# Fitting a nanobody to the bleomycin resistance protein

This site on the bleomycin resistance protein from Pseudomonadota mixes aromatic rings with histidines and acidic side chains. A binder has to cover the greasy surfaces without burying polar groups that then lack partners.

The target sequence is: MHLGKVTPILRIFDEAKALEFYVDFLGFKVDWQHRFEANFPLYLQVSLGDCVLHLSEHHGDASPGSAVRIQAQGVDAYQQQLLAKDYRYAKPGVEATPWGSREMSIGDPFGNRLVFVEEGEG

The starting nanobody is: EVQLVESGGGLVQPGRSLTLSCAASGFTISDYFLGWYRQAPGKQRELVAAISFISGDYADSVKGRFTISRDNAKNSIYLQMNSLRPEDTALYYCAAFPPSRPGEEYWGQGTQVTVSS

Backbone model:
Amino acid sequence: MHLGKVTPILRIFDEAKALEFYVDFLGFKVDWQHRFEANFPLYLQVSLGDCVLHLSEHHGDASPGSAVRIQAQGVDAYQQQLLAKDYRYAKPGVEATPWGSREMSIGDPFGNRLVFVEEGEG
Amino acid sequence: EVQLVESGGGLVQPGRSLTLSCAASGFTISDYFLGWYRQAPGKQRELVAAISFISGDYADSVKGRFTISRDNAKNSIYLQMNSLRPEDTALYYCAAFPPSRPGEEYWGQGTQVTVSS
Repeated sequence: MHLGKVTPILRIFDEAKALEFYVDFLGFKVDWQHRFEANFPLYLQVSLGDCVLHLSEHHGDASPGSAVRIQAQGVDAYQQQLLAKDYRYAKPGVEATPWGSREMSIGDPFGNRLVFVEEGEG
Repeated sequence: EVQLVESGGGLVQPGRSLTLSCAASGFTISDYFLGWYRQAPGKQRELVAAISFISGDYADSVKGRFTISRDNAKNSIYLQMNSLRPEDTALYYCAAFPPSRPGEEYWGQGTQVTVSS
């Protein structure tokens, strides 16, 4: 058996807040979205570069409070872009770890945590 | 060619159970969102149960009585219907929705469920 890429499913509770955070703030694009009926929970795929996430309002798809670590390049420049947007609920910073990575941890409006991890060269 | 074929409908007494099956051919259901819909005479078609890749959601009128499931290995969708009531009488359809290709959904022809004394 050979395993491939992972697509995390993150729990969300509100379409407008999810789009504000993931699209308007973080710069992900919406690849597709689905509702079985107008009043049913939303499920969508968002992506930025090679990172693909699913966001689901369906209560059984994921628990709130999940965390994902995302390999990234250009974390410092990205952090400056995010600060320039002046997003009211998050002012992320980049930290150097003792094991040589640079990491930016951001909480979404639903209790999920995204950690963008740039590995050091040496 | 693509088909969804429902089976398992019939005439049952109130309080009894039925299992509906929907066999898919011509495509694999693993990449699809799946639903069971029903239409009673003189009423609009309504969603009864839906299942994303993992979890199921239900109309309020059937919560606790109906369970949707999928078996990707058998390429089949199921609806377990317990504690049936006369108001559950309807033509039941399965449907498959490719989330990345809106408008390319597949529908079955339906199987009749009649709940009567």

All structures and outcomes here are predictions from computer models, not measurements. Numbering runs sequentially along each chain and follows no antibody scheme. Each trial mutates the parent sequence, the best binder so far, and only an improvement is carried forward.

## Trial 1

Is binding preserved, improved, or reduced following Phe33 to Leu, Leu34 to Trp, Ser55 to Arg and Asp57 to Leu?

Predicted binding is reduced. Leu33 loses the target's Tyr43, Arg55 trades hydrogen bonds with target Asp61 for one to the neighboring Gly60 backbone, and Leu57 cannot keep aspartate's bonds to target His58 and His59. The lost polar pairing plausibly contributes.

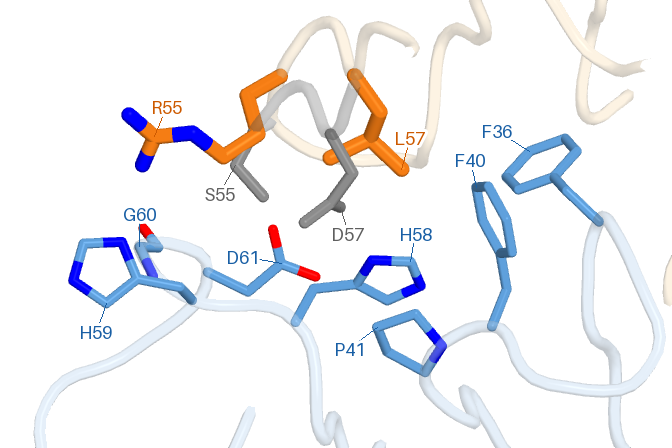
Ser55 to Arg and Asp57 to Leu, old side chains gray and new ones orange, with target His58, His59, Gly60 and Asp61 in blue. In every panel, a dashed line is a polar contact in that particular model; some don't hold up in repeat predictions, and the text doesn't count them.

## Trial 2

Do Phe33 to Tyr and Gly35 to Ala weaken the interaction?

Yes, greatly, in the prediction. No reliable pose emerges. In the parent, Phe33 lies against target His34, Phe36 and Tyr43, and Gly35 grazes that same Phe36, so even an added hydroxyl or methyl may crowd the patch.

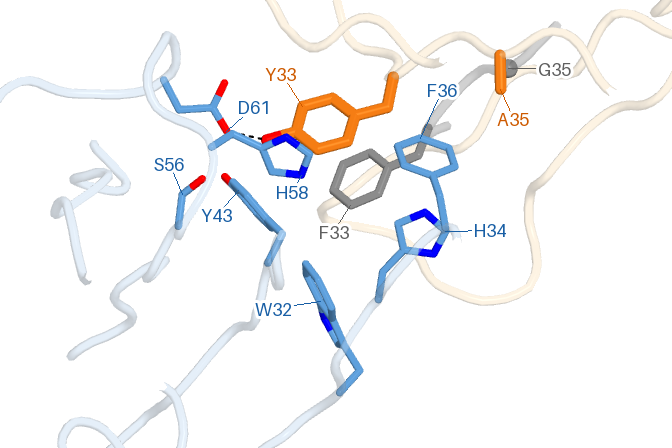
Phe33 to Tyr and Gly35 to Ala, with target His34, Phe36 and Tyr43.

## Trial 3

Do Leu34 to Tyr and Phe53 to His leave binding intact?

Yes, and they improve predicted binding, so both enter the parent sequence. His53 keeps phenylalanine's packing against target Tyr43, adds a hydrogen bond to it, and bonds through its backbone to target Asp61, although binder Ser55 loses its own Asp61 bonds. Position 34 only brushes the target either way, making the polar ring the likelier contributor.

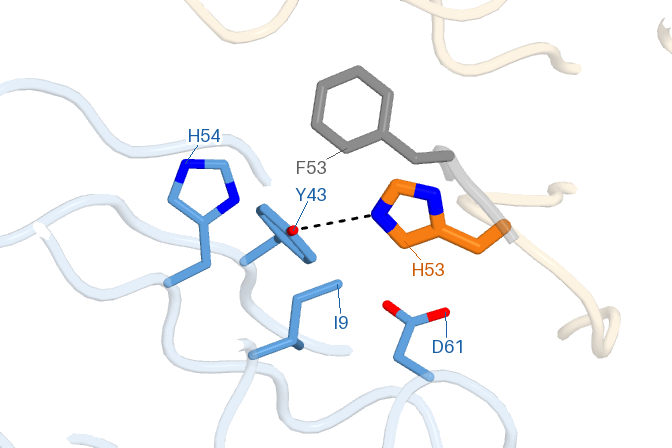
Phe53 to His, with target Tyr43 and Asp61.

## Trial 4

Is binding preserved, improved, or reduced following Ser52 to Leu and Pro102 to Leu?

It is sharply reduced in the model. Leu52 touches target Phe36, Tyr43 and His58 but forfeits serine's hydrogen bond to target Asp61, which also loses its bond to binder His53. Position 102 makes no lasting contact. Extra packing apparently cannot compensate for an abandoned carboxylate.

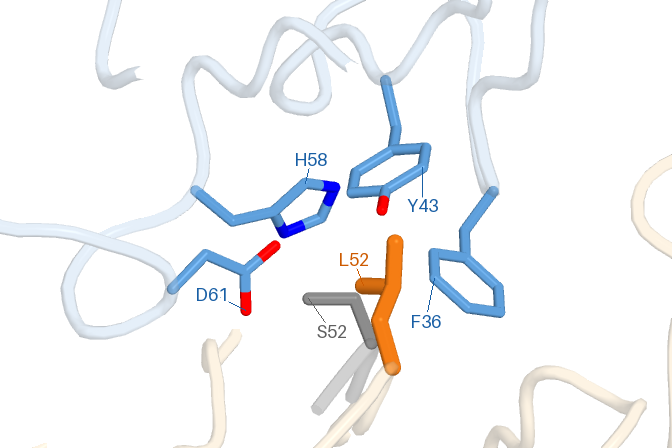
Ser52 to Leu, with target Phe36, Tyr43, His58 and Asp61.

## Trial 5

Do Gly56 to Gln and Asp57 to Phe weaken the interaction?

Yes, the predicted interaction is far weaker, and the pose is uncertain. Phenylalanine cannot supply Asp57's hydrogen bond to target His58. Gly56 only skims target His59 but may permit a backbone turn that glutamine resists.

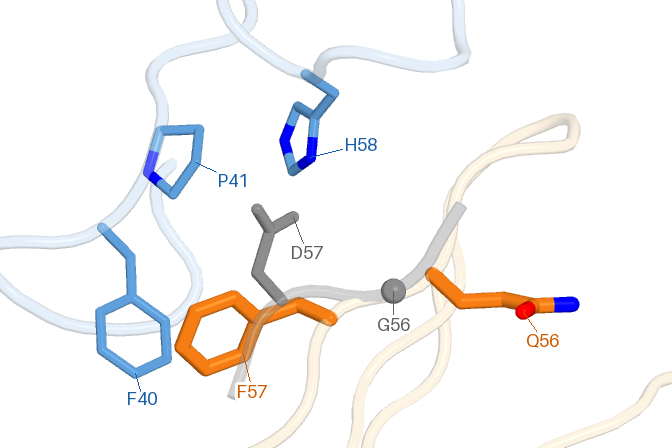
Asp57 to Phe and Gly56 to Gln, with target Phe40, Pro41 and His58.

## Trial 6

Do Phe33 to Arg, Gly35 to Asn, Tyr58 to Asn and Ser100 to Tyr leave binding intact?

No, they severely impair predicted binding. Without a dependable pose the cause is unclear, though replacing Phe33 with a charge amid the target's rings is a reasonable suspect.

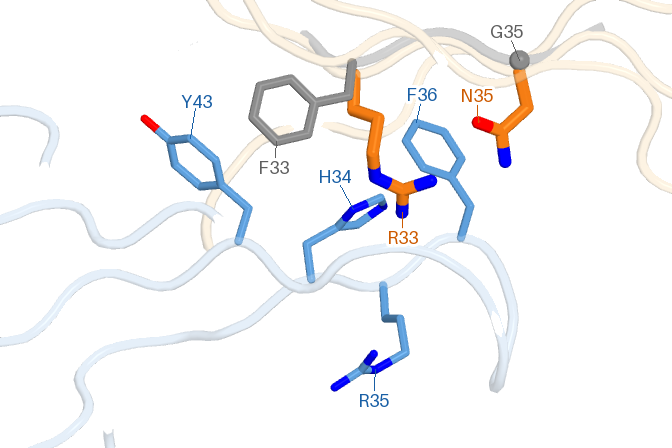
Phe33 to Arg and Gly35 to Asn, laid onto the parent's pose, with target His34, Phe36 and Tyr43.

## Trial 7

Is binding preserved, improved, or reduced following Ala50 to Met and Tyr58 to Leu?

Computed binding is reduced. Met50 keeps alanine's contacts with target Phe36 and Phe40 and reaches Pro41, while Leu58 loses a glancing touch on Phe40. Binder Asp57 loses its packing and its bond to target His58, suggesting that the longer methionine displaces it.

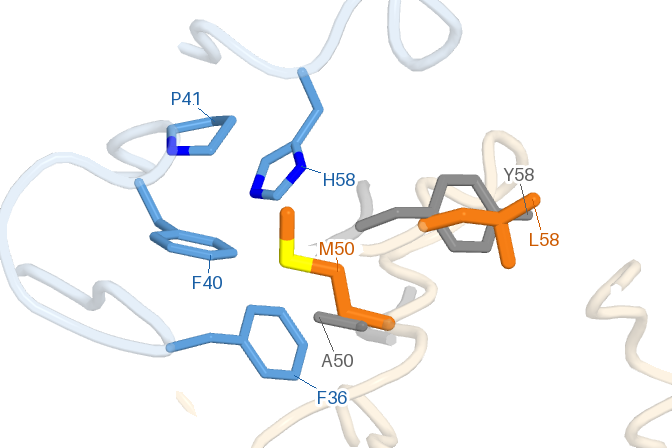
Ala50 to Met and Tyr58 to Leu, with target Phe36, Phe40 and Pro41.

## Trial 8

Do His53 to Arg and Ser100 to Ile weaken the interaction?

Yes, the model predicts a large loss and cannot place the binder reliably. Flexible arginine may be a poor substitute for a ring against target Tyr43, but replacing Ser100, which rests on target Trp32, could also matter.

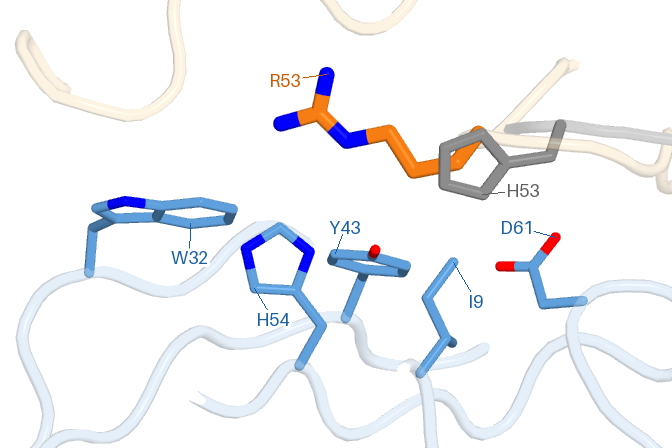
His53 to Arg, with target Trp32, Tyr43 and Asp61.

## Trial 9

Do His53 to Thr, Ile54 to His, Gly56 to Ser and Asp57 to Trp leave binding intact?

No, predicted binding falls steeply, with no clear pose. The side chains that bond to target Tyr43 and His58 are replaced together, probably depriving the binder's CDR2 loop of its anchors.

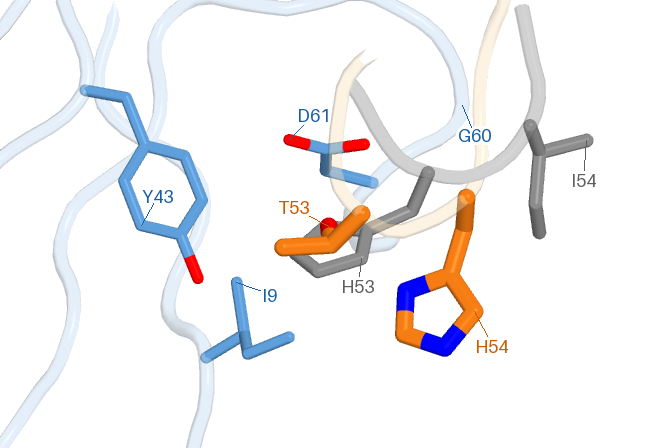
His53 to Thr and Ile54 to His, with target Tyr43, Gly60 and Asp61.

## Trial 10

Is binding preserved, improved, or reduced following Tyr34 to Leu, Ser52 to Thr, His53 to Trp and Ile54 to Phe?

Predicted binding is improved, and this becomes the parent sequence. Thr52 retains serine's contacts with target His58 and Asp61 and, carrying an extra methyl, also reaches target Phe36. Trp53 loses histidine's Asp61 contacts but still packs against and hydrogen-bonds to target Tyr43. Positions 34 and 54 remain marginal.

The binder's framework residues Tyr37 and Leu47 gain hydrogen bonds to target Phe36 and Glu37, respectively, while some packing elsewhere is lost. No single mutation can be credited.

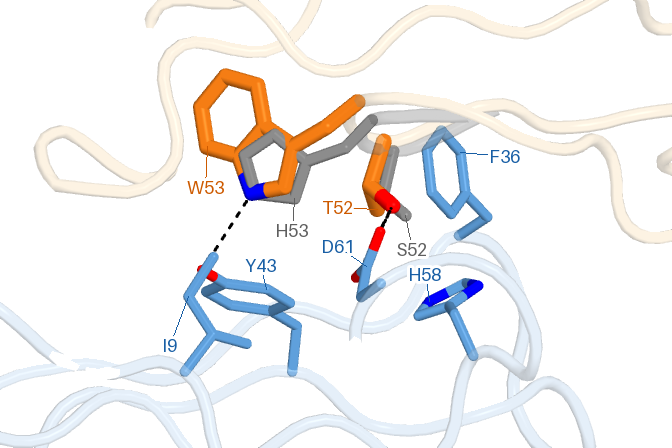
His53 to Trp and Ser52 to Thr, with target Phe36, Tyr43, His58 and Asp61.

## Trial 11

Do Phe33 to Ile, Thr52 to Leu, Gly56 to Glu and Phe97 to Val weaken the interaction?

Yes, it is predicted to be much weaker, and the pose is unresolved. Both binder rings that cover target His34 and Phe36 disappear, along with the hydroxyl that pairs with target Asp61. Any of these losses could matter.

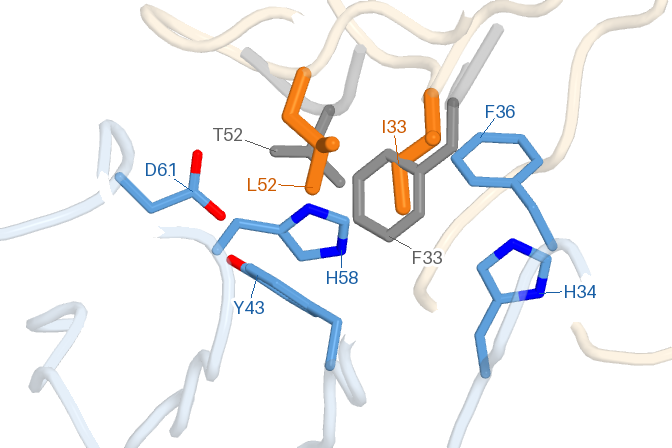
Thr52 to Leu and Phe33 to Ile, with target His34, Phe36 and Asp61.

## Trial 12

Do Trp53 to Tyr and Phe54 to Ile leave binding intact?

No, they impair modeled binding. Tyr53 touches target Ile9 and Tyr43 but lacks tryptophan's hydrogen bond to the latter. Position 54 stays peripheral, so the missing bond is the likelier explanation.

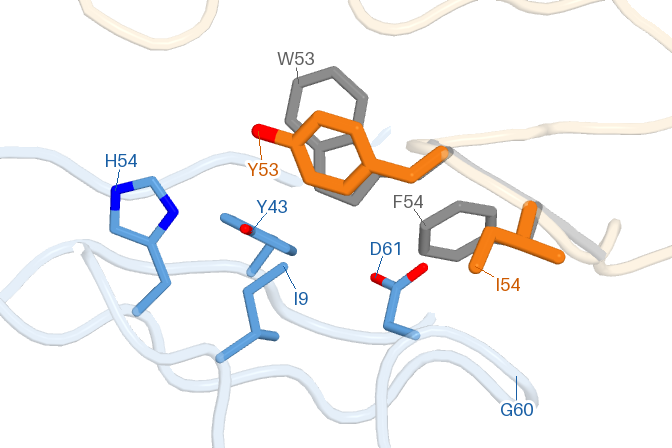
Trp53 to Tyr and Phe54 to Ile, with target Ile9, Tyr43 and Asp61.

## Trial 13

Is binding preserved, improved, or reduced following Gly35 to Arg and Gly56 to Asp?

Predicted binding is greatly reduced, with no trustworthy pose. The glycines hardly meet target Phe36 and His59, so lost contacts explain little. Charged side chains may disturb the binder's own shape.

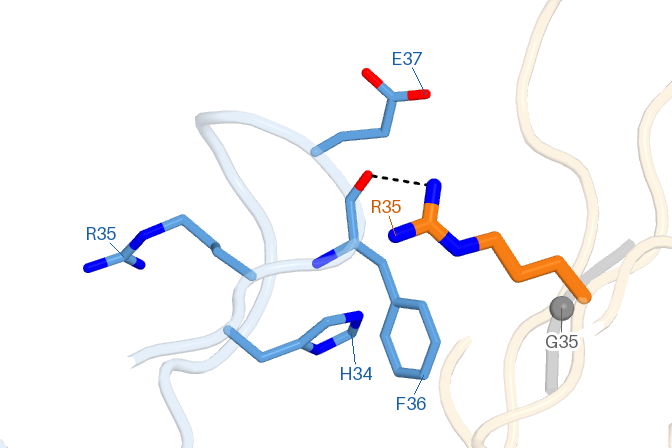
Gly35 to Arg, with target His34, Arg35, Phe36 and Glu37.

## Trial 14

Do Gly35 to Leu and Gly56 to Thr weaken the interaction?

Yes, the predicted loss is again large and the pose unsettled. Since uncharged replacements also fare badly, limited space or backbone strain seems a better explanation than charge alone.

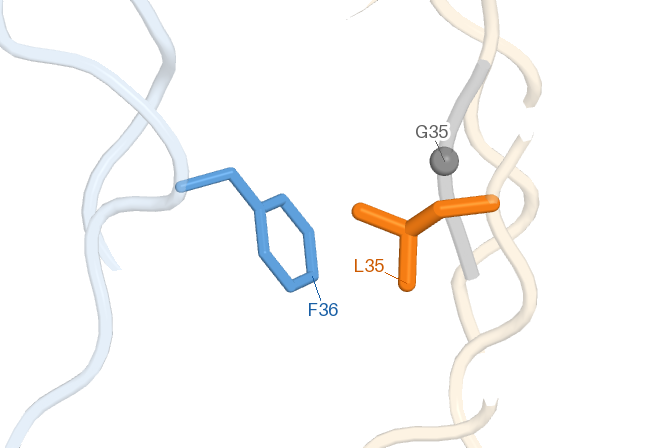
Gly35 to Leu, with target Phe36.

## Trial 15

Do Leu34 to Ile, Thr52 to Asn, Asp57 to Asn and Phe97 to Ile leave binding intact?

No, computed binding is much poorer. Asn52 loses target Phe36 but bonds to target His58 and Asp61, while Asn57 and Ile97 keep their predecessors' partners. The contacts do not explain so large a drop, though aspartate's charge or phenylalanine's broad face may matter.

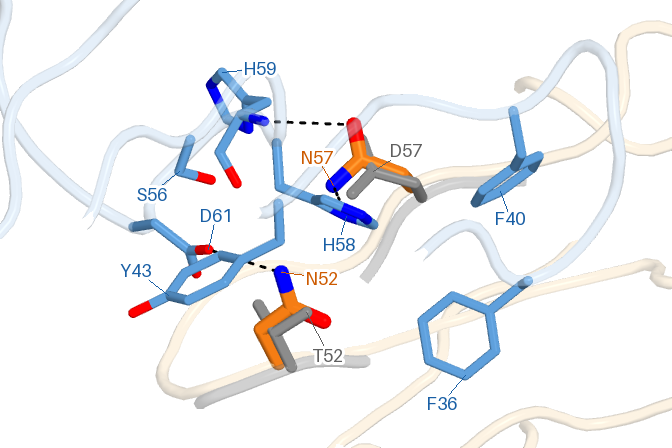
Thr52 to Asn and Asp57 to Asn, with target Phe40, His58 and Asp61.

## Trial 16

Is binding preserved, improved, or reduced following Ile51 to Trp and Asp57 to Arg?

It is predicted to be reduced. Arg57 lies against target Phe40 and Pro41 but loses aspartate's bond to target His58, which may prefer a short acceptor to a long donor. Position 51 scarcely meets the target in either form.

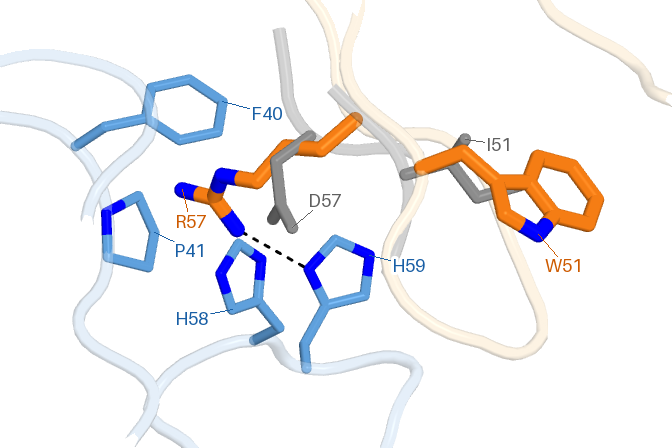
Asp57 to Arg and Ile51 to Trp, with target Phe40, Pro41 and His58.

## Trial 17

Do Tyr32 to Phe, Trp53 to Tyr, Phe97 to Tyr and Glu104 to Leu weaken the interaction?

Yes, the modeled interaction weakens sharply. Tyr53 again lacks the bond to target Tyr43, and binder Tyr37 and Thr52 lose hold of target Phe36. Tyr97 keeps phenylalanine's contacts, though its hydroxyl may be costly to bury. Positions 32 and 104 make no stable contact.

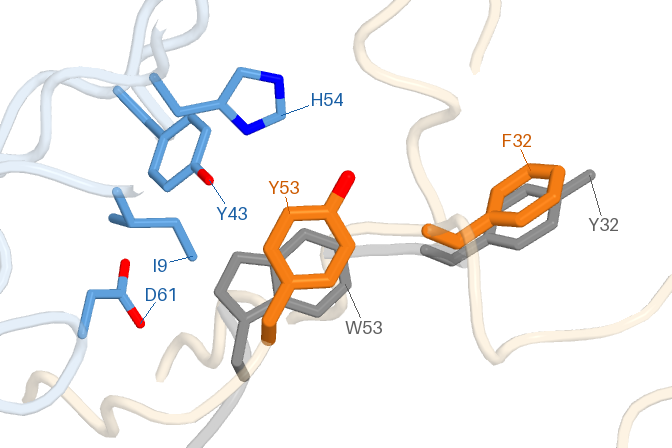
Trp53 to Tyr and Tyr32 to Phe, with target Ile9, Tyr43 and Asp61.

## Trial 18

Do Leu34 to Ile, Thr52 to Lys, Phe97 to His and Pro99 to Tyr leave binding intact?

No, predicted binding is badly impaired, and no convincing pose forms. Lysine may be too long for threonine's place beside target Asp61, histidine too polar for target Phe36, and tyrosine may reshape the loop where Pro99 meets target Trp32.

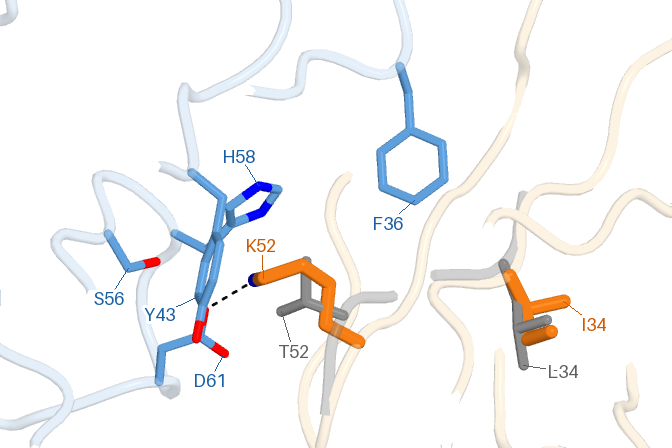
Thr52 to Lys and Leu34 to Ile, with target Phe36, His58 and Asp61.

## What this target wants

The best design comes from trial 10: EVQLVESGGGLVQPGRSLTLSCAASGFTISDYFLGWYRQAPGKQRELVAAITWFSGDYADSVKGRFTISRDNAKNSIYLQMNSLRPEDTALYYCAAFPPSRPGEEYWGQGTQVTVSS

It differs from the start by Ser52 to Thr, Phe53 to Trp and Ile54 to Phe. Its predicted binding is far better, with moderate confidence in the modeled interface.

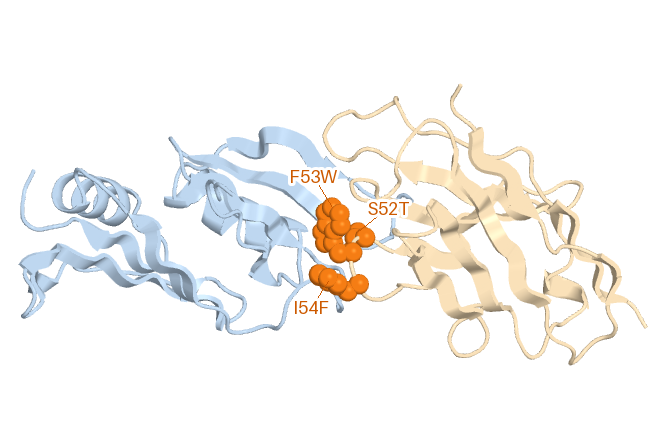
The final complex, target pale blue and binder pale orange, with side chains that differ from the start as orange spheres.

The predictions favor a nonpolar cover for the target's rings. Binder Phe33 and Phe97 meet target His34 and Phe36, while binder Leu47 and a small Ala50 meet target Phe36 and Phe40. Binder Pro99 and Ser100 rest on target Trp32.

They also favor side chains that both pack and hydrogen-bond: a small hydroxyl-bearing residue at 52 for target Asp61, a nitrogen-containing ring at 53 for target Tyr43, and aspartate at 57 for target His58.

The models disfavor replacing binder Gly35, Gly56, Phe33 or Phe97, putting long side chains at 50 or 52, and trading hydrogen bonds at 52 or 57 for greasy bulk. Because every trial combines mutations, each of these preferences remains an inference.